The target is an antibiotic biosynthesis monooxygenase from Agromyces.

Target sequence: MSAPIVFISHFRVKDLAAYERMAPEAVRRLQAEKPQTAAFLHYLDREESRLTIIHLFADADALDRHLEGAETRGEQAGQVMEREAWEIYGPASDQAQTTMRRQAESAGVPLTAHAEYIAGFVRLA

Starting binder sequence: PNAANWSDEELDALVDELLEEAQRRDPINEGLSRDDVSPGELGLMLYLFYLDADQEDVKAVVEYFARQ

Here is the predicted structure of the unmutated complex.
């Protein structure tokens, strides 16, 4: 049984109306392109103009597949939002860790990593 | 699309096409016009609506609209 991985991205939204118009399409496209991404959940704080996106992966391979094309997706999201922070929980592959650290450094974004999974479960209805 | 190589006339037509496509994809966008969107949003529309759009295509649309 593989340890699940959670990746959380935090953003400041520069253009709320644009984000709201485009978010459903961005979610639909991600859902179609990344069948191993188990969850891709957007939570908006309108008052603070902040967005949190929560990702869930069954294992490290699923995260590796998600990271393919992530730099381009991040650059395009930059049209309407600024990256603020990343958090990763669970045993990402060495390649994913290297990639995420490099991208976080390039974007000037703090990356907090907690590799050790102790226990848990996921249940959706 | 290969928008990075398009004339201003072709880019202008693309802006209209993007707004129409946004309206087709979501009824909440009915009546969406050039006055409602930023260059960045148009770039995002191009990226999301067209699987073969790359960063240079997006840049071309964004820069064209920003000049208007």
């Amino acid at each position: 049984m593989s340890a699940p991985i959670v990746f959380i991205s935090h953003f400041r939204v520069k253009d709320l109306a644009a984000y709201e118009r485009m978010a459903p399409e961005a979610v639909r496209r991600l859902q179609a392109e990344k069948p191993q991404t188990a969850a891709f959940l957007h939570y908006l704080d309108r008052e603070e103009s902040r967005l949190t996106i929560i990702h869930l992966f069954a294992d490290a391979d699923a995260l590796d597949r998600h990271l393919e094309g992530a730099e381009t997706r991040g650059e395009q999201a930059g049209q309407v939002m600024e990256r603020e922070a990343w958090e990763i929980y669970g045993p990402a592959s060495d390649q994913a860790q290297t990639t995420m650290r490099r991208q976080a450094e390039s974007a000037g974004v703090p990356l907090t990593a907690h590799a050790e999974y102790i226990a848990g479960f996921v249940r959706l209805a | 699309p290969n928008a990075a190589n398009w004339s201003d006339e072709e880019l202008d037509a693309l802006v209209d096409e993007l707004l129409e496509e946004a309206q087709r994809r979501d009824p909440i966008n009915e009546g969406l016009s050039r006055d409602d969107v930023s260059p960045g949003e148009l770039g995002l529309m191009l990226y999301l609506f067209y699987l073969d759009a790359d960063q240079e295509d997006v840049k071309a649309v964004v820069e064209y609209f920003a000049r208007q």

All structures and outcomes here are computed predictions, not measurements.

## Round 1

Problem: Might the binder carrying N29Y, L51D and Q55P be expected to bind more poorly than the starting sequence?

Solution: No; it should bind better, and it becomes the parent sequence. In a binder loop, Y29 lies against target R21, which asparagine only grazed, plausibly because a ring offers arginine a broad face. D51 gives up leucine's contact with target R29 and nears the like-charged target E33, while P55 in helix 3 loses a hydrogen bond to target E75. Y29 looks the likeliest contributor, but is not tested alone.

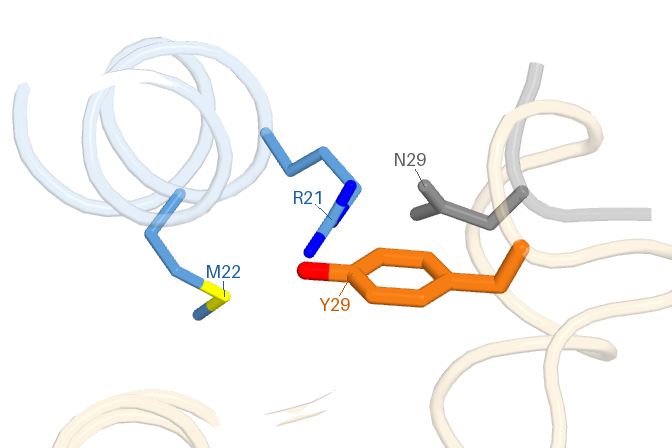
N29Y beside target R21 and M22, with the old side chain gray, the new one orange and target residues blue. Each close-up shows one of several predicted models, with close polar atoms joined by dashes; a bond that most other predictions lack is treated as absent in the text.

## Round 2

Problem: Rate Y47R with F49V, both in helix 2, as a modification to binding.

Solution: Very harmful, most likely, so the parent sequence stays. Binder Y47 rested on target T72 and Q76, and F49 on target M22 and E25. The variant has no reliable placement, perhaps because both aromatic surfaces are gone.

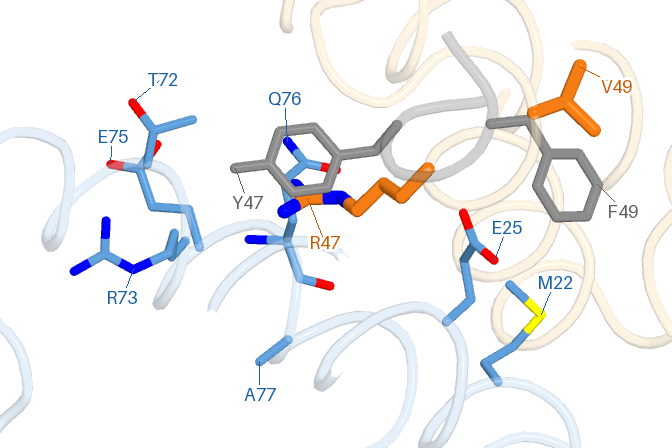
Y47R and F49V overlaid on the parent's pose, near target M22, E25, T72 and Q76.

## Round 3

Problem: Report the expected binding outcome of the loop mutations I28V, Y29H and L32W.

Solution: Likely greatly impaired, and they are dropped. All three original binder residues touched target R21. Shrinking two and enlarging the third may spoil their fit around it, though the variant's position is too uncertain to tell.

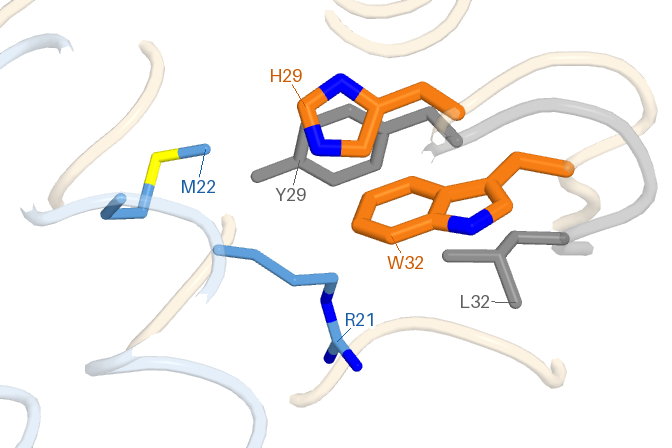
Y29H and L32W near target R21 and M22.

## Round 4

Problem: Does L48M with F49L, in helix 2, hurt binding?

Solution: Yes, it is predicted to hurt badly, and neither is kept. Binder L48 and F49 covered target M22 and E25, with L48 also reaching A26. The replacements are hydrophobic, yet no dependable complex emerges, suggesting that shape matters too.

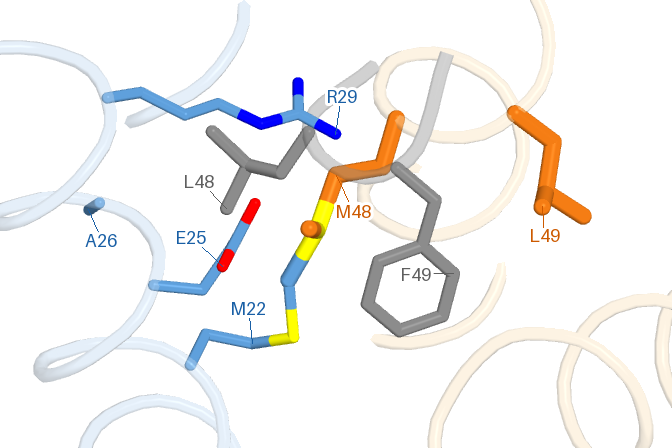
L48M and F49L beside target M22, E25, A26 and R29.

## Round 5

Problem: What would you expect the loop mutation D26N to do to binding strength, if anything?

Solution: Probably strengthen it, so it joins the parent sequence. Binder D26 had no steady contact, and N26 only brushes target R21. However, binder R25 now leans on target E25, and Y29 reaches target M22. Removing a negative charge may help the loop settle near the acidic E25.

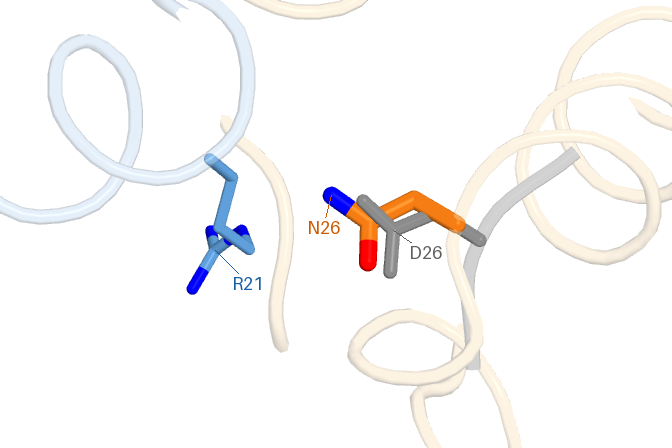
D26N near target R21.

## Round 6

Problem: Might P1M at the N-terminus with L32F in a loop be expected to weaken binding?

Solution: No; binding should improve, and both are carried forward. Binder position 1 stays off the target. F32, like leucine, meets target R21, and its flat ring may suit arginine better, although that is an inference. Binder D36 loses its backbone hydrogen bond to R21, while D51 no longer crowds target E33.

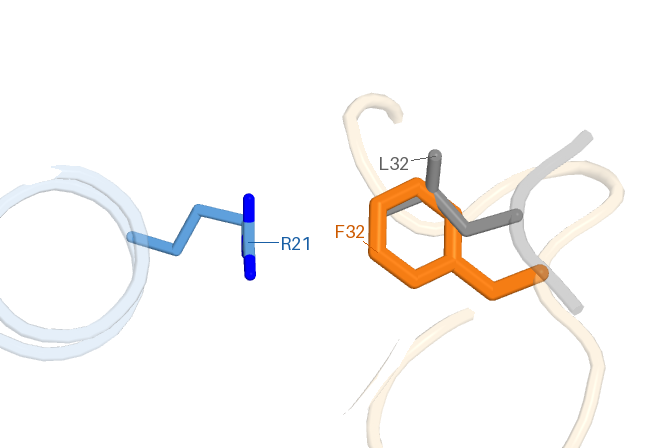
L32F beside target R21.

## Round 7

Problem: Rate the loop mutation S33T as a modification to binding.

Solution: Neutral, most likely, and it is not adopted. Neither serine nor threonine steadily contacts the target, so the extra methyl group has little to act on.

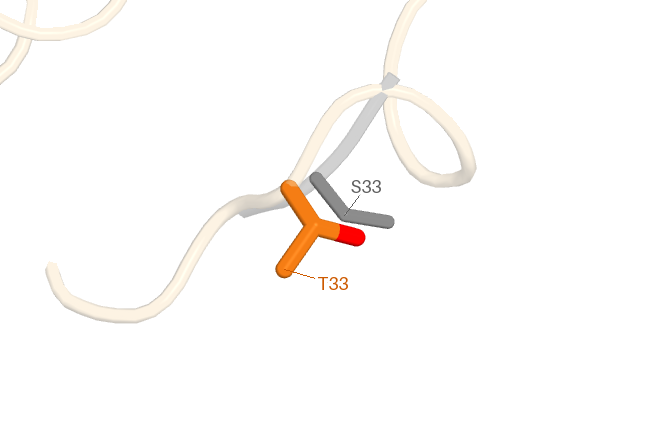
S33T, with no target residue close enough to draw.

## Round 8

Problem: Report the expected binding outcome of I28D, L48E and P55N.

Solution: Likely far poorer, leaving the parent sequence unchanged. Binder I28 touched target R21, L48 sat against target M22, E25 and A26, and P55 met target T72. No trustworthy pose remains. A carboxylate at 48 could be costly to bury, particularly beside E25, but the other mutations may share the blame.

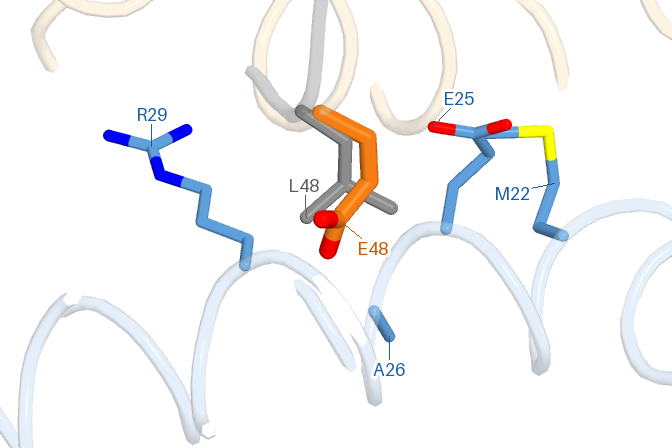
L48E among target M22, E25, A26 and R29.

## Round 9

Problem: Does G40M in helix 2, with D54S in a loop, hurt binding?

Solution: No, it is predicted to help, and both enter the parent sequence. Binder G40 scarcely reached target Q79 and V80, whereas M40 extends to V13, D15, Y19 and V80. Its flexible, nonpolar side chain appears to fill a largely hydrophobic space. Binder L44 also gains target Y19. S54 merely skims target Q76, so M40 is the more plausible cause.

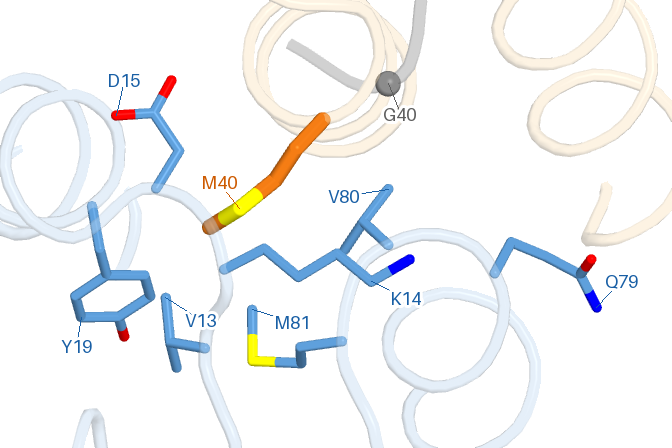
G40M among target V13, D15, Y19 and V80.

## Round 10

Problem: What would you expect Y29F, E41F and F49H to do to binding strength?

Solution: Probably weaken it severely, so all are discarded. In helix 2, binder E41 formed a salt bridge with target R21, which phenylalanine cannot make. The binder also loses Y29's hydroxyl and puts a more polar ring at 49, by target M22. Without a credible docked structure, these costs cannot be separated.

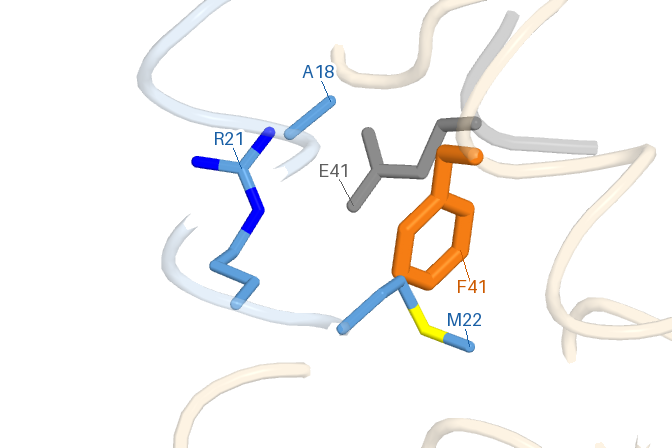
E41F overlaid on the parent's pose, near target A18, R21 and M22.

## Round 11

Problem: Might the variant with I28A and L48Y be expected to bind more poorly?

Solution: Yes, poorer binding is expected, and the parent sequence stands. Binder A28 still touches target R21, with less surface to offer. Y48 keeps target M22 and A26 and adds E25, but lacks the backbone hydrogen bond L48 made to target R29. The bulky ring may displace the end of helix 2, and new hydrogen bonds elsewhere apparently do not compensate.

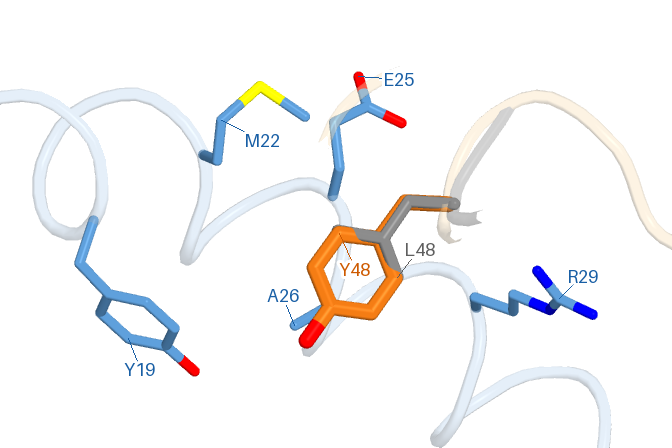
L48Y beside target M22, E25, A26 and R29.

## Round 12

Problem: Rate Y29N, F32L and P55K together as a modification to binding.

Solution: Strongly harmful, most likely, and none is retained. The binder loses both loop rings at target R21, while a long, charged lysine replaces the proline nestled against target T72, E75 and Q76. The complex becomes uncertain. The starting binder had N29 and L32, so K55 or the altered surroundings may matter too.

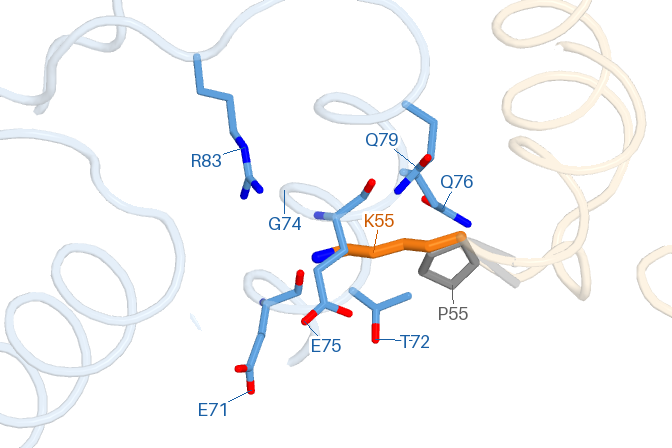
P55K overlaid on the parent's pose, near target T72, E75 and Q76.

## Round 13

Problem: Report the expected binding outcome of Y50F in a loop with K59D in helix 3.

Solution: Likely impaired, so the parent sequence is kept. Binder Y50 made a backbone hydrogen bond with target R29, which F50 only grazes. D59 still meets target Q79, as lysine did, but is shorter and opposite in charge. Either change could be responsible.

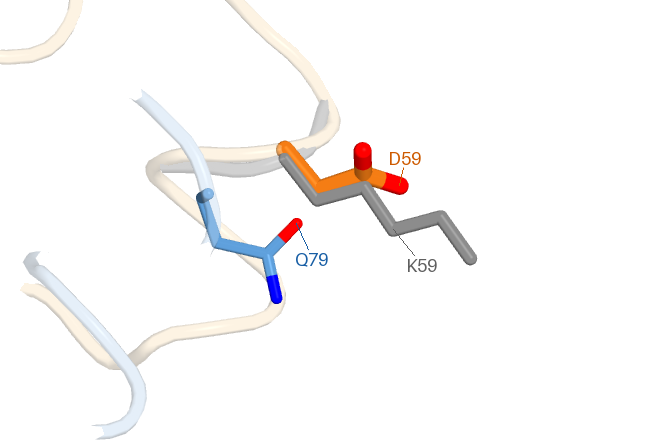
K59D beside target Q79.

## Round 14

Problem: Does L44I, in helix 2, hurt binding?

Solution: Yes, predicted binding falls, and leucine stays. Binder L44 spanned target Y19, M22 and V80, but I44 misses Y19. Binder L48 also loses target M22, and Y50 its hydrogen bond to target R29, although D51 gains a salt bridge there. Isoleucine branches closer to the backbone, which probably fits this hydrophobic patch less well.

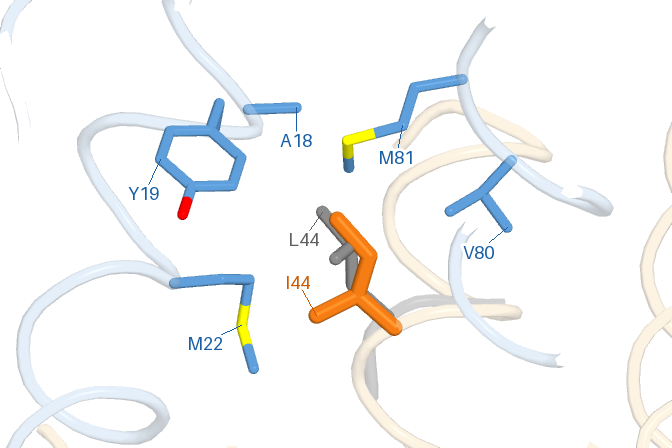
L44I among target Y19, M22 and V80.

## Round 15

Problem: What would you expect the loop mutations Y29K and S38N to do to binding strength?

Solution: Probably weaken it greatly, and they are set aside. Binder Y29 lay across target R21 and M22, and S38 hydrogen-bonded to target D15. Lysine may be repelled by R21, and asparagine may not reproduce serine's bond, but the pose is too doubtful to confirm either idea.

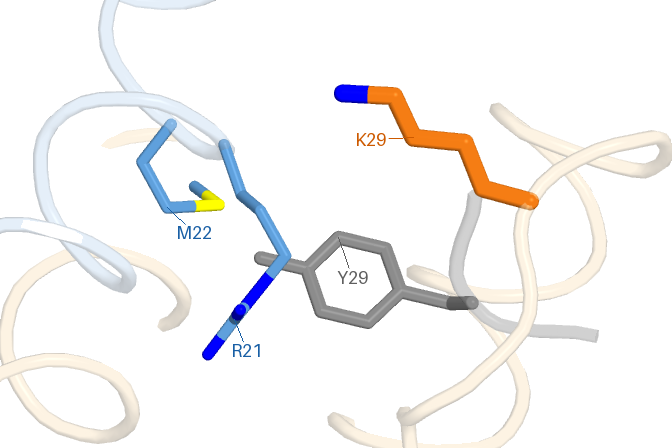
Y29K overlaid on the parent's pose, near target R21 and M22.

## Round 16

Problem: Might V62S, in helix 3, be expected to weaken binding?

Solution: Yes, much poorer binding is expected, so valine remains. Binder V62 only brushed target Q79 and V80, and S62 makes no steady contact. That small loss hardly explains the result. However, binder M40 also leaves target V13 and D15, and S38 loses its bond to D15. Valine may support the helix packing that positions them.

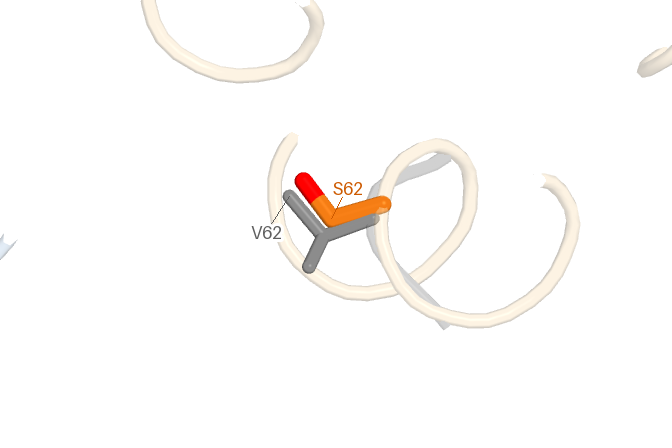
V62S with the parent overlaid on the new pose, and no target residue close enough to draw.

## Round 17

Problem: Rate W6M, S33T and M40G together as a modification to binding.

Solution: Harmful, most likely, and the parent sequence holds. Binder positions 6 and 33 remain off the target, and S33T alone appeared neutral. G40 surrenders methionine's contacts with target V13, D15, Y19 and V80, and binder L44 loses target Y19. This mirrors round 9 and points to M40, though W6M could affect the fold.

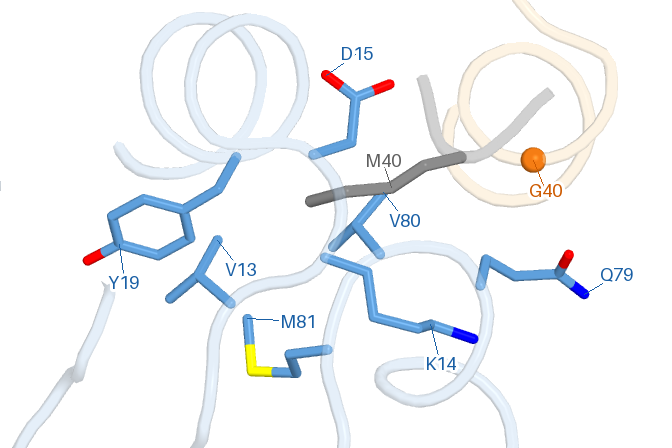
M40G near target V13, D15, Y19 and V80.

## Round 18

Problem: Report the expected binding outcome of Y47H in helix 2 with V58R in helix 3.

Solution: Likely heavily impaired, and neither is taken up. Binder Y47 lay against target Q76 and A77, and V58 against target Q79. A smaller, more polar ring and a long, charged arginine may both fit poorly along this target helix, but no convincing complex is available to show it.

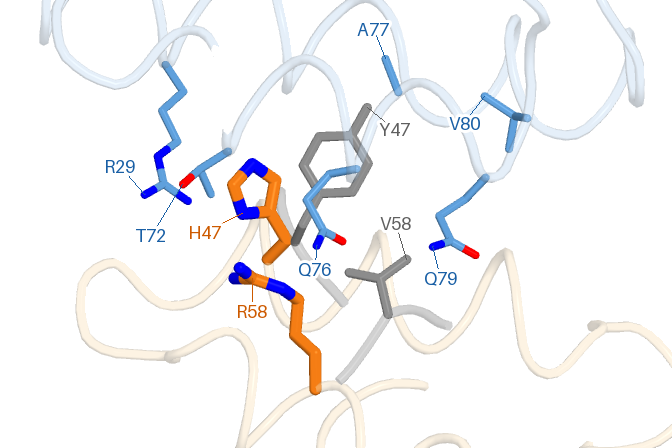
Y47H and V58R near target Q76, A77 and Q79.

## What this target wants

The best design comes from round 9 and is predicted to bind far better than the start, with a confidently modelled interface. It carries P1M, D26N, N29Y, L32F, G40M, L51D, D54S and Q55P.

Final binder sequence: MNAANWSDEELDALVDELLEEAQRRNPIYEGFSRDDVSPMELGLMLYLFYDDASPEDVKAVVEYFARQ

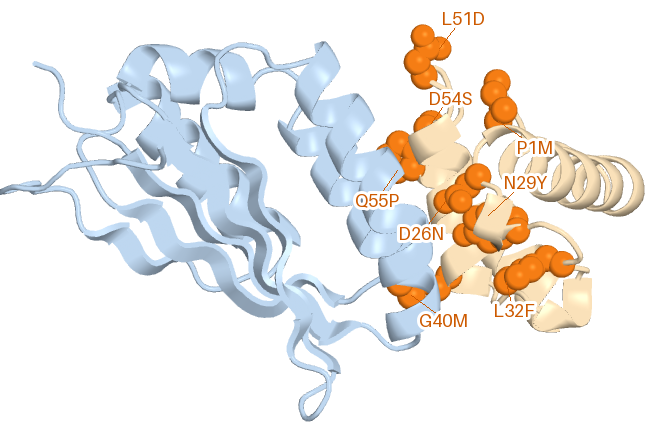
The final complex, with the target pale blue, the binder pale orange and side chains that differ from the start as orange spheres.

The predictions favor a closely fitted hydrophobic face on binder helix 2. M40 reaches target V13, Y19 and V80, while L44, M45, L48 and F49 gather around target M22, and Y47 covers target Q76 and A77. Leucine is preferred to isoleucine at 44.

Around target R21, they favor binder I28, rings at Y29 and F32, and the salt bridge from E41, with neutral asparagine preferred to aspartate at 26. At the edges, binder R25 pairs with target E25, S38 bonds to target D15, and Y47, L48 and Y50 make backbone hydrogen bonds with target R29. In helix 3, compact P55 and V58 follow the target helix from T72 to Q79, and V62 is worth keeping despite its slight contact.

The predictions argue against serine at 62 and, less directly, against glycine at 40, losing the rings at 47 and 49, or placing charges at 29, 48, 55 and 58. Those latter changes were tried only in combinations, so their individual costs remain uncertain.